Mutating a minibinder against a nucleotide pyrophosphatase

The target was a nucleotide pyrophosphatase from a Candidatus Aminicenantes bacterium: MMKQIYIVSGLPRSGTSMLMQILDAGGLPVASDAKRKPDRSNPKGYLEVESIIDKLKDNPDYVFNFEDKVLKVIAYGLQYLPPGNYKLIYVNRNIEEILDSMEEMMRAKDEERDDTKKAFIKLNNKTKADIKEREDMQVLFVNYNEILSSPKKHLEDIHCFLEERNLDLEKMIEVVDGKLYRQRRER

The starting design was a 66-residue minibinder: MKKFEFSDSEADELLQMLAEIFELLKKDGDDDARAIKRLFERFAEKYSESHGSREKFVEFYKDIKQ

Backbone model:
């Protein structure tokens, strides 16, 4: 019998790393390799598997090393998941905020931002359509902006979706509250 | 104002994903591949500026080259 594999996915800059932190705090074992080092912007770098998409391309069955764990696979990488037994949480975010975040990282204006937006919307729509068609996936769509504005309500939805894991909802909420508190103090 | 910096983790994830999106769109003949390639080039340039090294930039750029 195939055990459950948990996936967190979305476009880059959509909040997938925050969701991984939330699930980790709630007690869901995280798929990671021991060689991943934390860095300045992600002190919890051990919440990811380095080069996961390349590893899946080389050997799709590699994913079965992470039964009963949550693995981060960004939207593009979902096409490389072999048939299995998945619960997938797909994080959406306001596309303008994603584009703003990319310009912030670049410290420059994206002079072709409308074309970039079209490309990201196309990928997002294609990915969401594809995962809805997969019979081996149970999918929950969540919204980054809604989690930040009403964390208890939306984390309860995630908690319910993952009910078999009996996660610590209060610790999950604490991750979001801590993030919001730090943002207010920096103002 | 806080100084913007790339992390190694964020830069690697973003640049690798942009390269893979480019290949996907290029394979389908999608004109949006051009915009993604240019976005990759701009982020790779900023990575080099922030880390004082062109090695990662050259490596990622080879994956994007047509």

All structures were modeled, and the effects on binding are computed estimates that have not been tested experimentally.

The first variant, Gln16→Tyr in the binder's helix 1, left predicted affinity about the same. The tyrosine kept the glutamine's hydrogen bond to target Asp54 and added packing against that residue and target Tyr76. The extra contact brought no clear advantage, so the starting design remained the parent, the best design so far and the basis for new mutations.

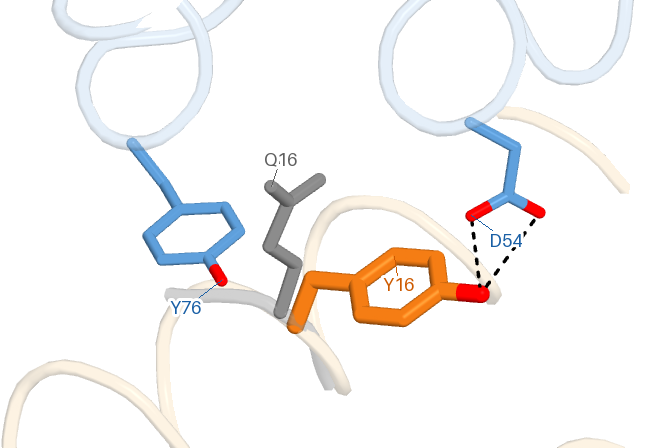
Gln16→Tyr beside target Asp54 and Tyr76, with the old binder laid onto the new pose, the old side chain gray, the new one orange and target residues blue. Here and below, any dashes link polar atoms that lie close in one sampled model; the text goes by what most predictions agree on, which may be fewer bonds.

Leu18→Thr/Glu20→Val/Phe43→Ser was predicted to diminish binding. In the parent, Leu18 and Glu20 of helix 1 rested on target Phe120 and Tyr76, respectively, while Phe43 of helix 2 covered target Met105 and Met106. The variant could not be placed reliably on the target. Trading two large hydrophobic side chains for small polar ones plausibly cost packing, though no single mutation could be blamed.

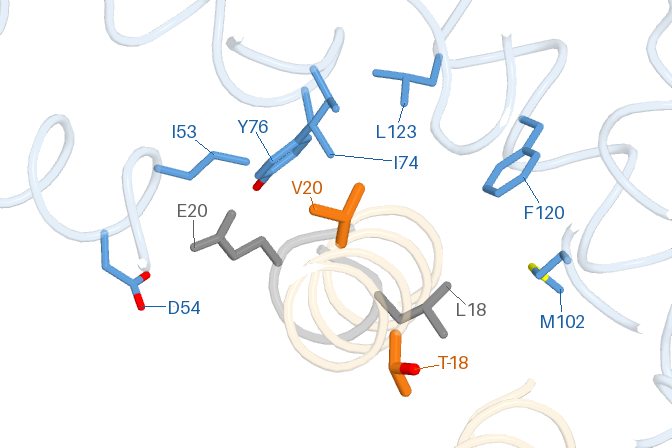
Glu20→Val and Leu18→Thr, with target residues including Tyr76, Met102 and Phe120.

With Phe6→Lys, in the binder's N-terminal loop, predicted affinity decreased. The phenylalanine had lain against target Met105, a favorable pairing of an aromatic ring with a sulfur-containing side chain. No dependable pose showed where the lysine went, but a charged group was probably a poor partner for that nonpolar surface.

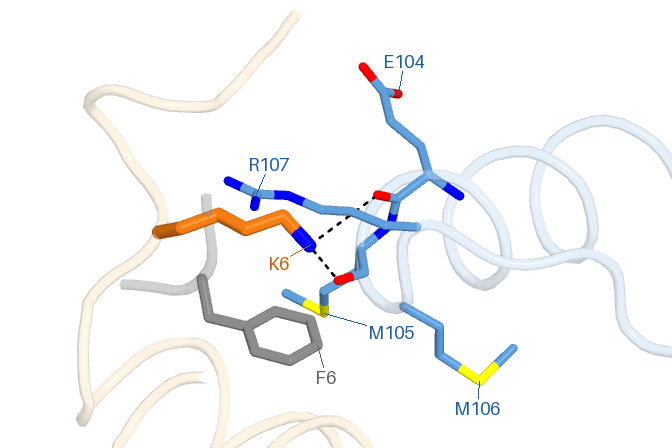
Phe6→Lys beside the target stretch from Glu104 to Arg107.

Lys3→Ala, in the same loop, had a neutral predicted effect and was not kept. The lysine had no persistent target contact, and the alanine only grazed target Arg107. Elsewhere, binder Gln16 gained packing against target Ile53, while binder Asp32 lost its salt bridge to target Lys122. The lysine itself seemed to contribute little.

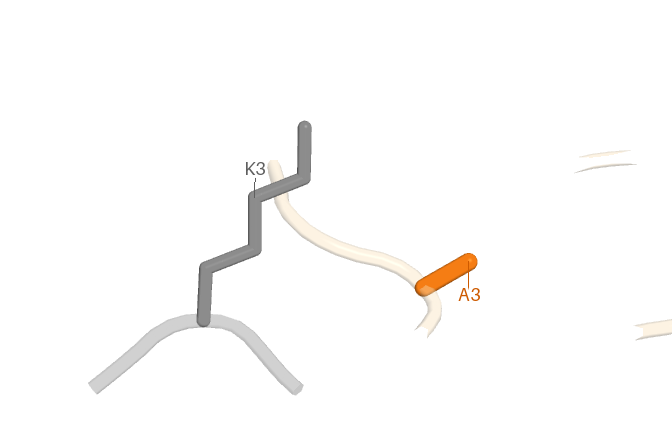
Lys3→Ala, with the old binder laid onto the new pose and no target residue near enough to draw.

Predicted affinity was essentially unchanged by Asp30→Gln, in the loop between binder helices 1 and 2. A salt bridge to target Lys122 became a hydrogen bond, and binder Gln16 lost its hydrogen bond to target Asp54. A neutral polar group apparently served about as well as a charge here, and the parent stayed as it was.

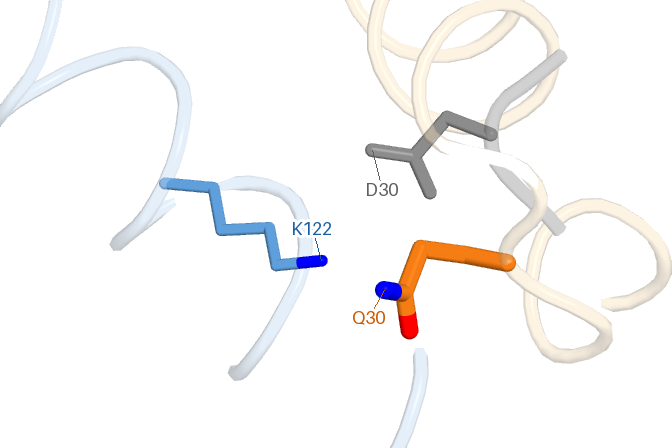
Asp30→Gln next to target Lys122.

The Glu5→Gln/Glu20→Arg/Phe43→Met variant was expected to be a weaker binder. The parent's Glu5 had no steady partner, whereas Glu20 contacted target Tyr76 and Phe43 contacted target Met105 and Met106. The new complex was too uncertain to interpret. Positions 20 and 43 had again changed together in an unfavorable variant, which cast suspicion on both without separating their effects.

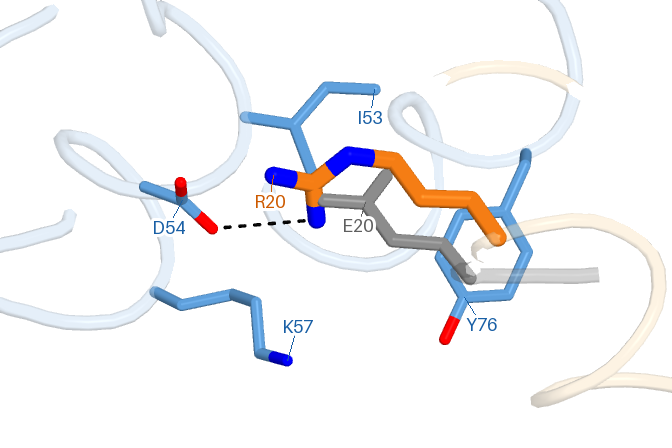
Glu20→Arg among target Ile53, Asp54, Lys57 and Tyr76.

Leu14→Met/Met17→Leu/Asp32→Glu was predicted to boost binding and became the parent. In helix 1, Met14 retained contact with target Met102 and Met105 but exchanged target Pro12 for Arg13, while Leu17 kept target Pro12 and added Phe120. In helix 2, the longer Glu32 preserved the salt bridge to target Lys122 and packed against target Asp115 and Lys118, without the aspartate's close approach to the charge of Asp115.

Better nonpolar packing and relief of repulsion were both plausible contributors, although the mutations were not tested separately. There were also apparent costs: binder Asp31 now lay near target Asp115, binder Phe4 left target Met105, and binder Gln16 lost its hydrogen bond to target Asp54.

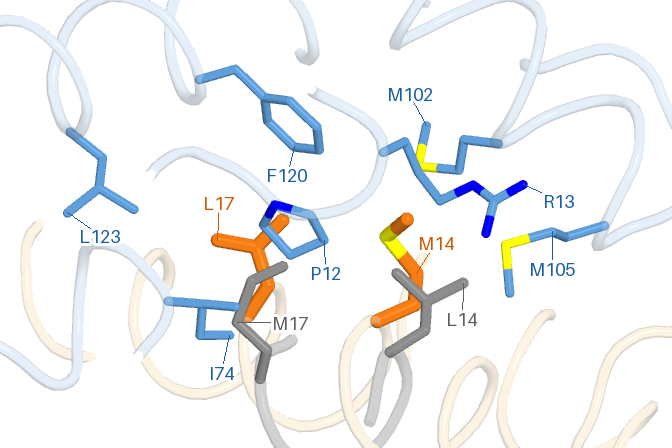
Met17→Leu and Leu14→Met, with target residues including Pro12, Arg13, Met102, Met105 and Phe120.

Asp31→Ser, early in helix 2, made no appreciable difference to predicted binding. It replaced the like-charge pairing with target Asp115 by a hydrogen bond to the same residue. That looked chemically favorable, but the repulsion may have been mild to begin with, and the mutation was not carried forward.

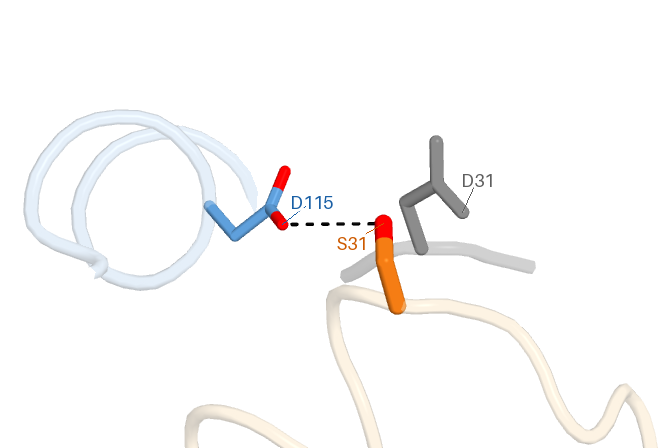
Asp31→Ser next to target Asp115.

For Ser9→Lys, in helix 1, predicted affinity held steady. The serine had hydrogen-bonded to target Tyr46 and Glu48. The lysine lay against both and formed a salt bridge with Glu48, but also brought its positive charge near target Lys72. These gains and losses may have canceled, and the parent kept its serine.

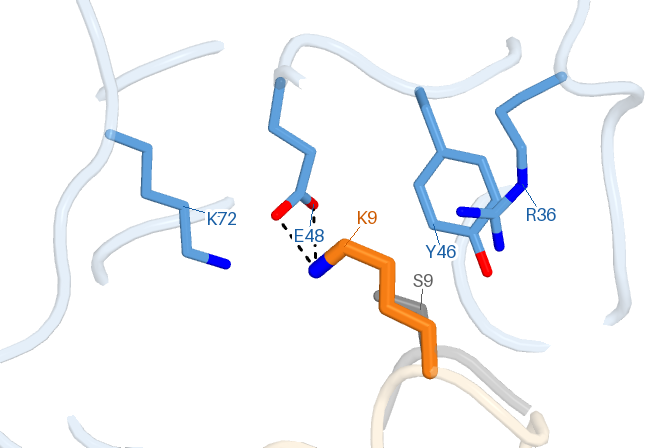
Ser9→Lys among target Arg36, Tyr46, Glu48 and Lys72.

The predicted effect of Glu5→Ala/Glu13→Arg/Ala35→Gln was strongly negative. In the parent, Glu5 made a backbone hydrogen bond with target Arg40, and Ala35 in helix 2 touched target Glu112. Glu13, in helix 1, lay against target Ile74 and formed a salt bridge with target Lys72, despite the nearby target Glu48. No trustworthy pose emerged for the variant. Reversing the charge facing Lys72 was a likely liability, but the other mutations could have contributed.

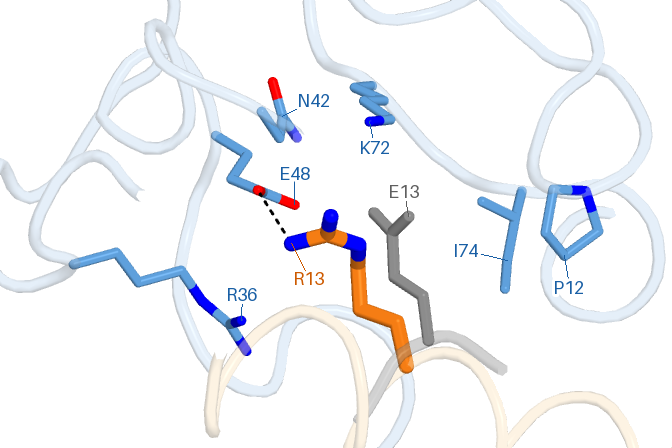
Glu13→Arg, with target residues including Glu48, Lys72 and Ile74.

With Ser9→Glu/Gln16→Tyr/Glu20→Gln, all in helix 1, predicted affinity increased, and this variant became the parent. Glu9 gave up the serine's hydrogen bonds and only brushed the target. Where Gln16 had made marginal contact, Tyr16 packed against target Ile53 and Tyr76 and hydrogen-bonded to target Asp54. Gln20 stayed against target Tyr76, added a hydrogen bond to its backbone and reached target Leu123.

An amide can donate a hydrogen bond where a carboxylate cannot, which might explain the new interaction at position 20. Tyr16 alone had been neutral in the starting design, so the gain may have depended on its companions or on the newer parent.

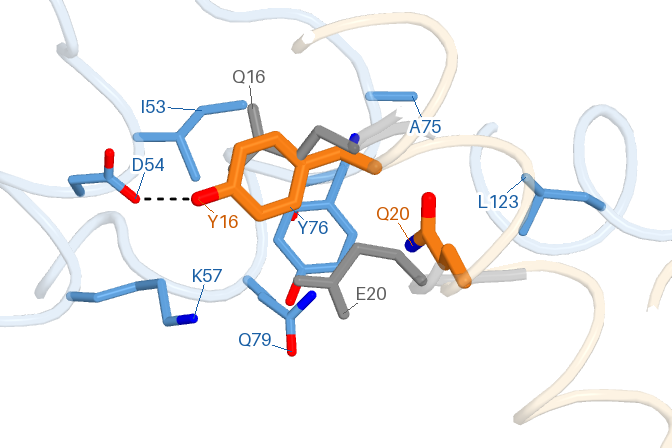
Glu20→Gln and Gln16→Tyr, with target residues including Ile53, Asp54, Tyr76 and Leu123.

Glu13→Met/Tyr16→Gln/Phe43→Tyr was expected to be a much weaker binder. Met13 lost the salt bridge to target Lys72 and the packing against target Pro12 and Ile74, while Gln16 scarcely reached the target. Tyr43 kept the phenylalanine's contacts and added a hydrogen bond to the backbone of target Met102.

Some packing was gained elsewhere, but binder Glu10 lost its salt bridge to target Arg13, binder Leu17 left target Phe120, and binder Gln20 lost its bond to the target backbone. The pattern suggested that helix 1 had been unsettled, and it again associated the removal of Glu13 with a large predicted loss.

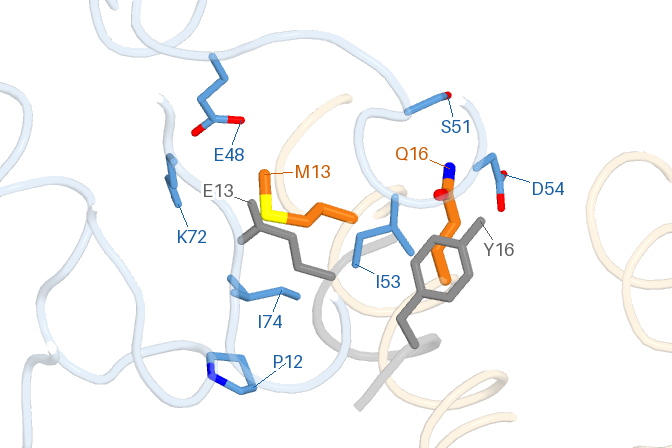
Glu13→Met and Tyr16→Gln, with target residues including Pro12, Asp54, Lys72 and Ile74.

Predicted affinity decreased with Lys2→Glu/Phe4→Leu/Leu25→Ala. Binder position 2 had no lasting contact before or after. Leu4 lost the phenylalanine's packing against target Glu104 and only skimmed target Ser41, while shortening Leu25 in helix 1 removed its contact with target Ala119. New salt bridges, from binder Glu5 to target Arg107 and from binder Asp28 to target Lys122, apparently did not make up for the lost packing.

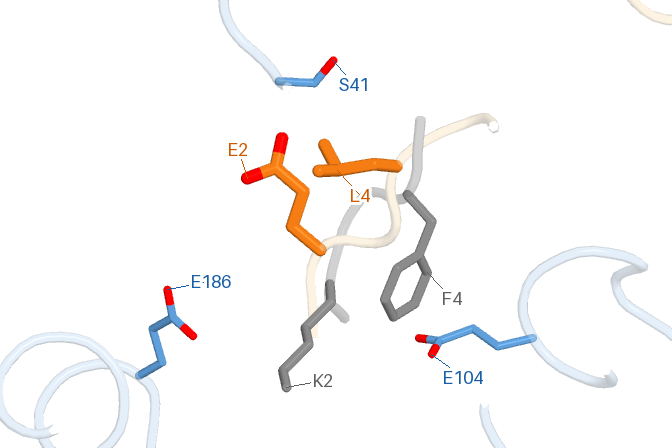
Phe4→Leu and Lys2→Glu with target Ser41, Glu104 and Glu186.

Glu10→Tyr/Met14→Ile/Asp31→Arg was expected to bind about as well as the parent and was set aside. In helix 1, Tyr10 traded salt bridges with target Arg13 and Lys44 for packing against target Arg13 and Met105, and Ile14 retained only a slight touch on target Met102. Arg31 lay against target Asp115, removing one like-charge pairing, although binder Glu32 acquired another with the same residue. The result could have concealed opposing effects, but it suggested that the Glu10 salt bridges were replaceable.

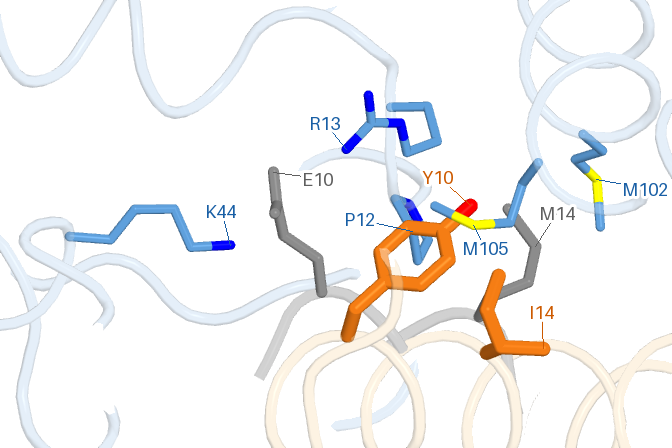
Glu10→Tyr and Met14→Ile among target Pro12, Arg13, Lys44, Met102 and Met105.

For Leu25→Gln/Arg42→Glu/Lys46→Glu, the predicted effect was negative. Gln25 still touched target Ala119. In helix 2, position 42 remained marginal, while Glu46 turned a glancing contact into a salt bridge with target Arg107. Binder Leu24 lost contact with target Lys122, and binder Leu39 gained one with target Asp110. These changes did not clearly explain the decline, though a polar amide may have suited Ala119 less well than leucine.

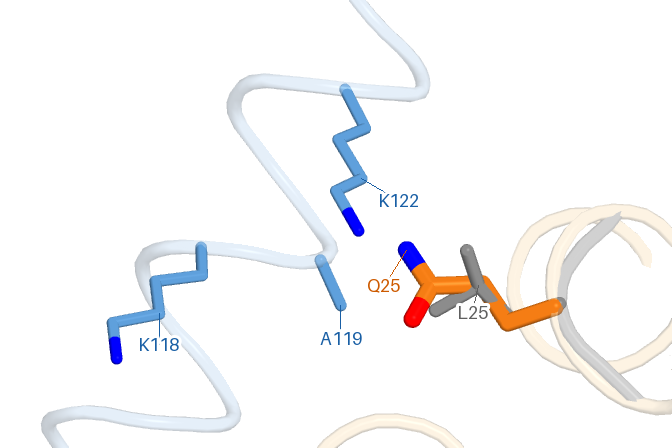
Leu25→Gln beside target Lys118, Ala119 and Lys122.

Ile21→Ala, in helix 1, was predicted to boost binding and was carried forward. The isoleucine had contacted target Ala119, Phe120 and Leu123, whereas the alanine kept only Phe120. Meanwhile, binder Leu18 gained packing against target Met102 and binder Leu39 against target Asp110, although binder Glu32 came near the like charge of target Asp115. Removing a bulky, branched side chain may have let the neighboring residues settle more comfortably onto the target.

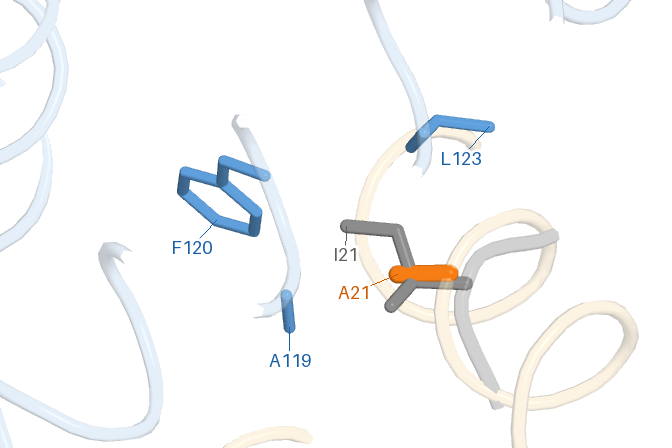
Ile21→Ala facing target Ala119, Phe120 and Leu123.

Lys3→Pro/Phe4→Leu/Phe6→Ala, in the N-terminal loop, was expected to be a stronger binder and was adopted. Positions 3 and 4 had lacked stable contacts in the parent; now Pro3 lightly touched target Met105 and Arg107, and Leu4 rested on target Met106. Ala6 kept contact with target Met105 while giving up the ring's contacts with target Arg13, Arg40 and Glu104. Binder Lys2 and Glu5 both settled against target Arg107, and Glu5 formed a backbone-to-backbone hydrogen bond with target Met105.

A smaller residue at position 6 and a conformationally restricted proline may together have helped the loop lie along the target. Both lysine and alanine removed the ring at position 6, yet their variants fared differently, and Leu4 had earlier appeared in an unfavorable variant. The replacement chemistry and the surrounding sequence probably both mattered.

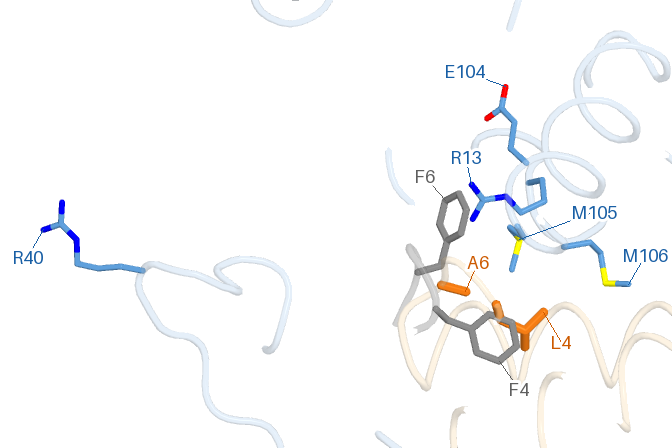
Phe6→Ala and Phe4→Leu among target Arg13, Arg40, Glu104, Met105 and Met106.

That variant was the best design overall, with predicted binding far stronger than at the start. It carried Lys3→Pro/Phe4→Leu/Phe6→Ala/Ser9→Glu/Leu14→Met/Gln16→Tyr/Met17→Leu/Glu20→Gln/Ile21→Ala/Asp32→Glu.

Its sequence was: MKPLEASDEEADEMLYLLAQAFELLKKDGDDEARAIKRLFERFAEKYSESHGSREKFVEFYKDIKQ

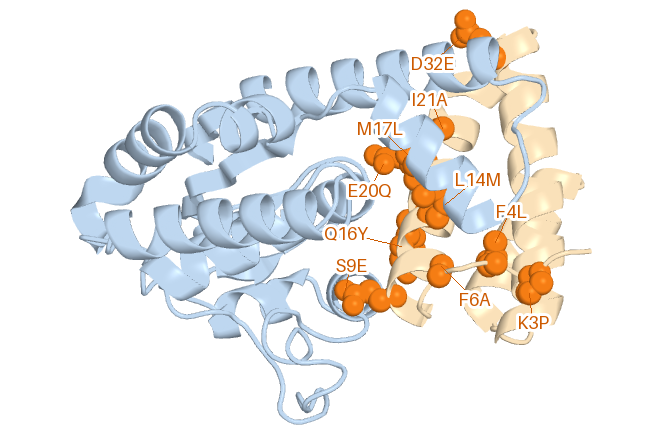
The final complex, with the target pale blue, the binder pale orange and side chains that differ from the start as orange spheres.

Taken together, the predictions favored a nonpolar face on helix 1, with Met14, Leu17 and Leu18 covering target Pro12, Met102, Met105 and Phe120, and Leu24 and Leu25 extending along the target helix bearing Ala119 and Leu123. Within that face they preferred a small residue at position 21, where alanine gave the only gain traced to a single mutation. Alongside it, the favored combination was an acidic Glu13 for target Lys72, an aromatic Tyr16 able to hydrogen-bond to target Asp54, and the amide of Gln20 for the backbone of target Tyr76.

On helix 2, the best model used hydrophobic Ile36, Leu39 and Phe43 against target Phe120, Met102 and Met106, respectively, with binder Glu32, Arg38 and Arg42 pairing with target Lys122, Glu112 and Asp110. The preferred N-terminal loop placed nonpolar Leu4 and Ala6 against the target's methionines and bonded directly to its backbone. The predictions argued against lysine at binder position 6 and, less certainly because mutations came in groups, against replacing Glu13 or making Leu18, Leu25 or Phe43 smaller or more polar. Adjusting individual polar contacts at binder positions 9, 30 and 31 offered little predicted benefit.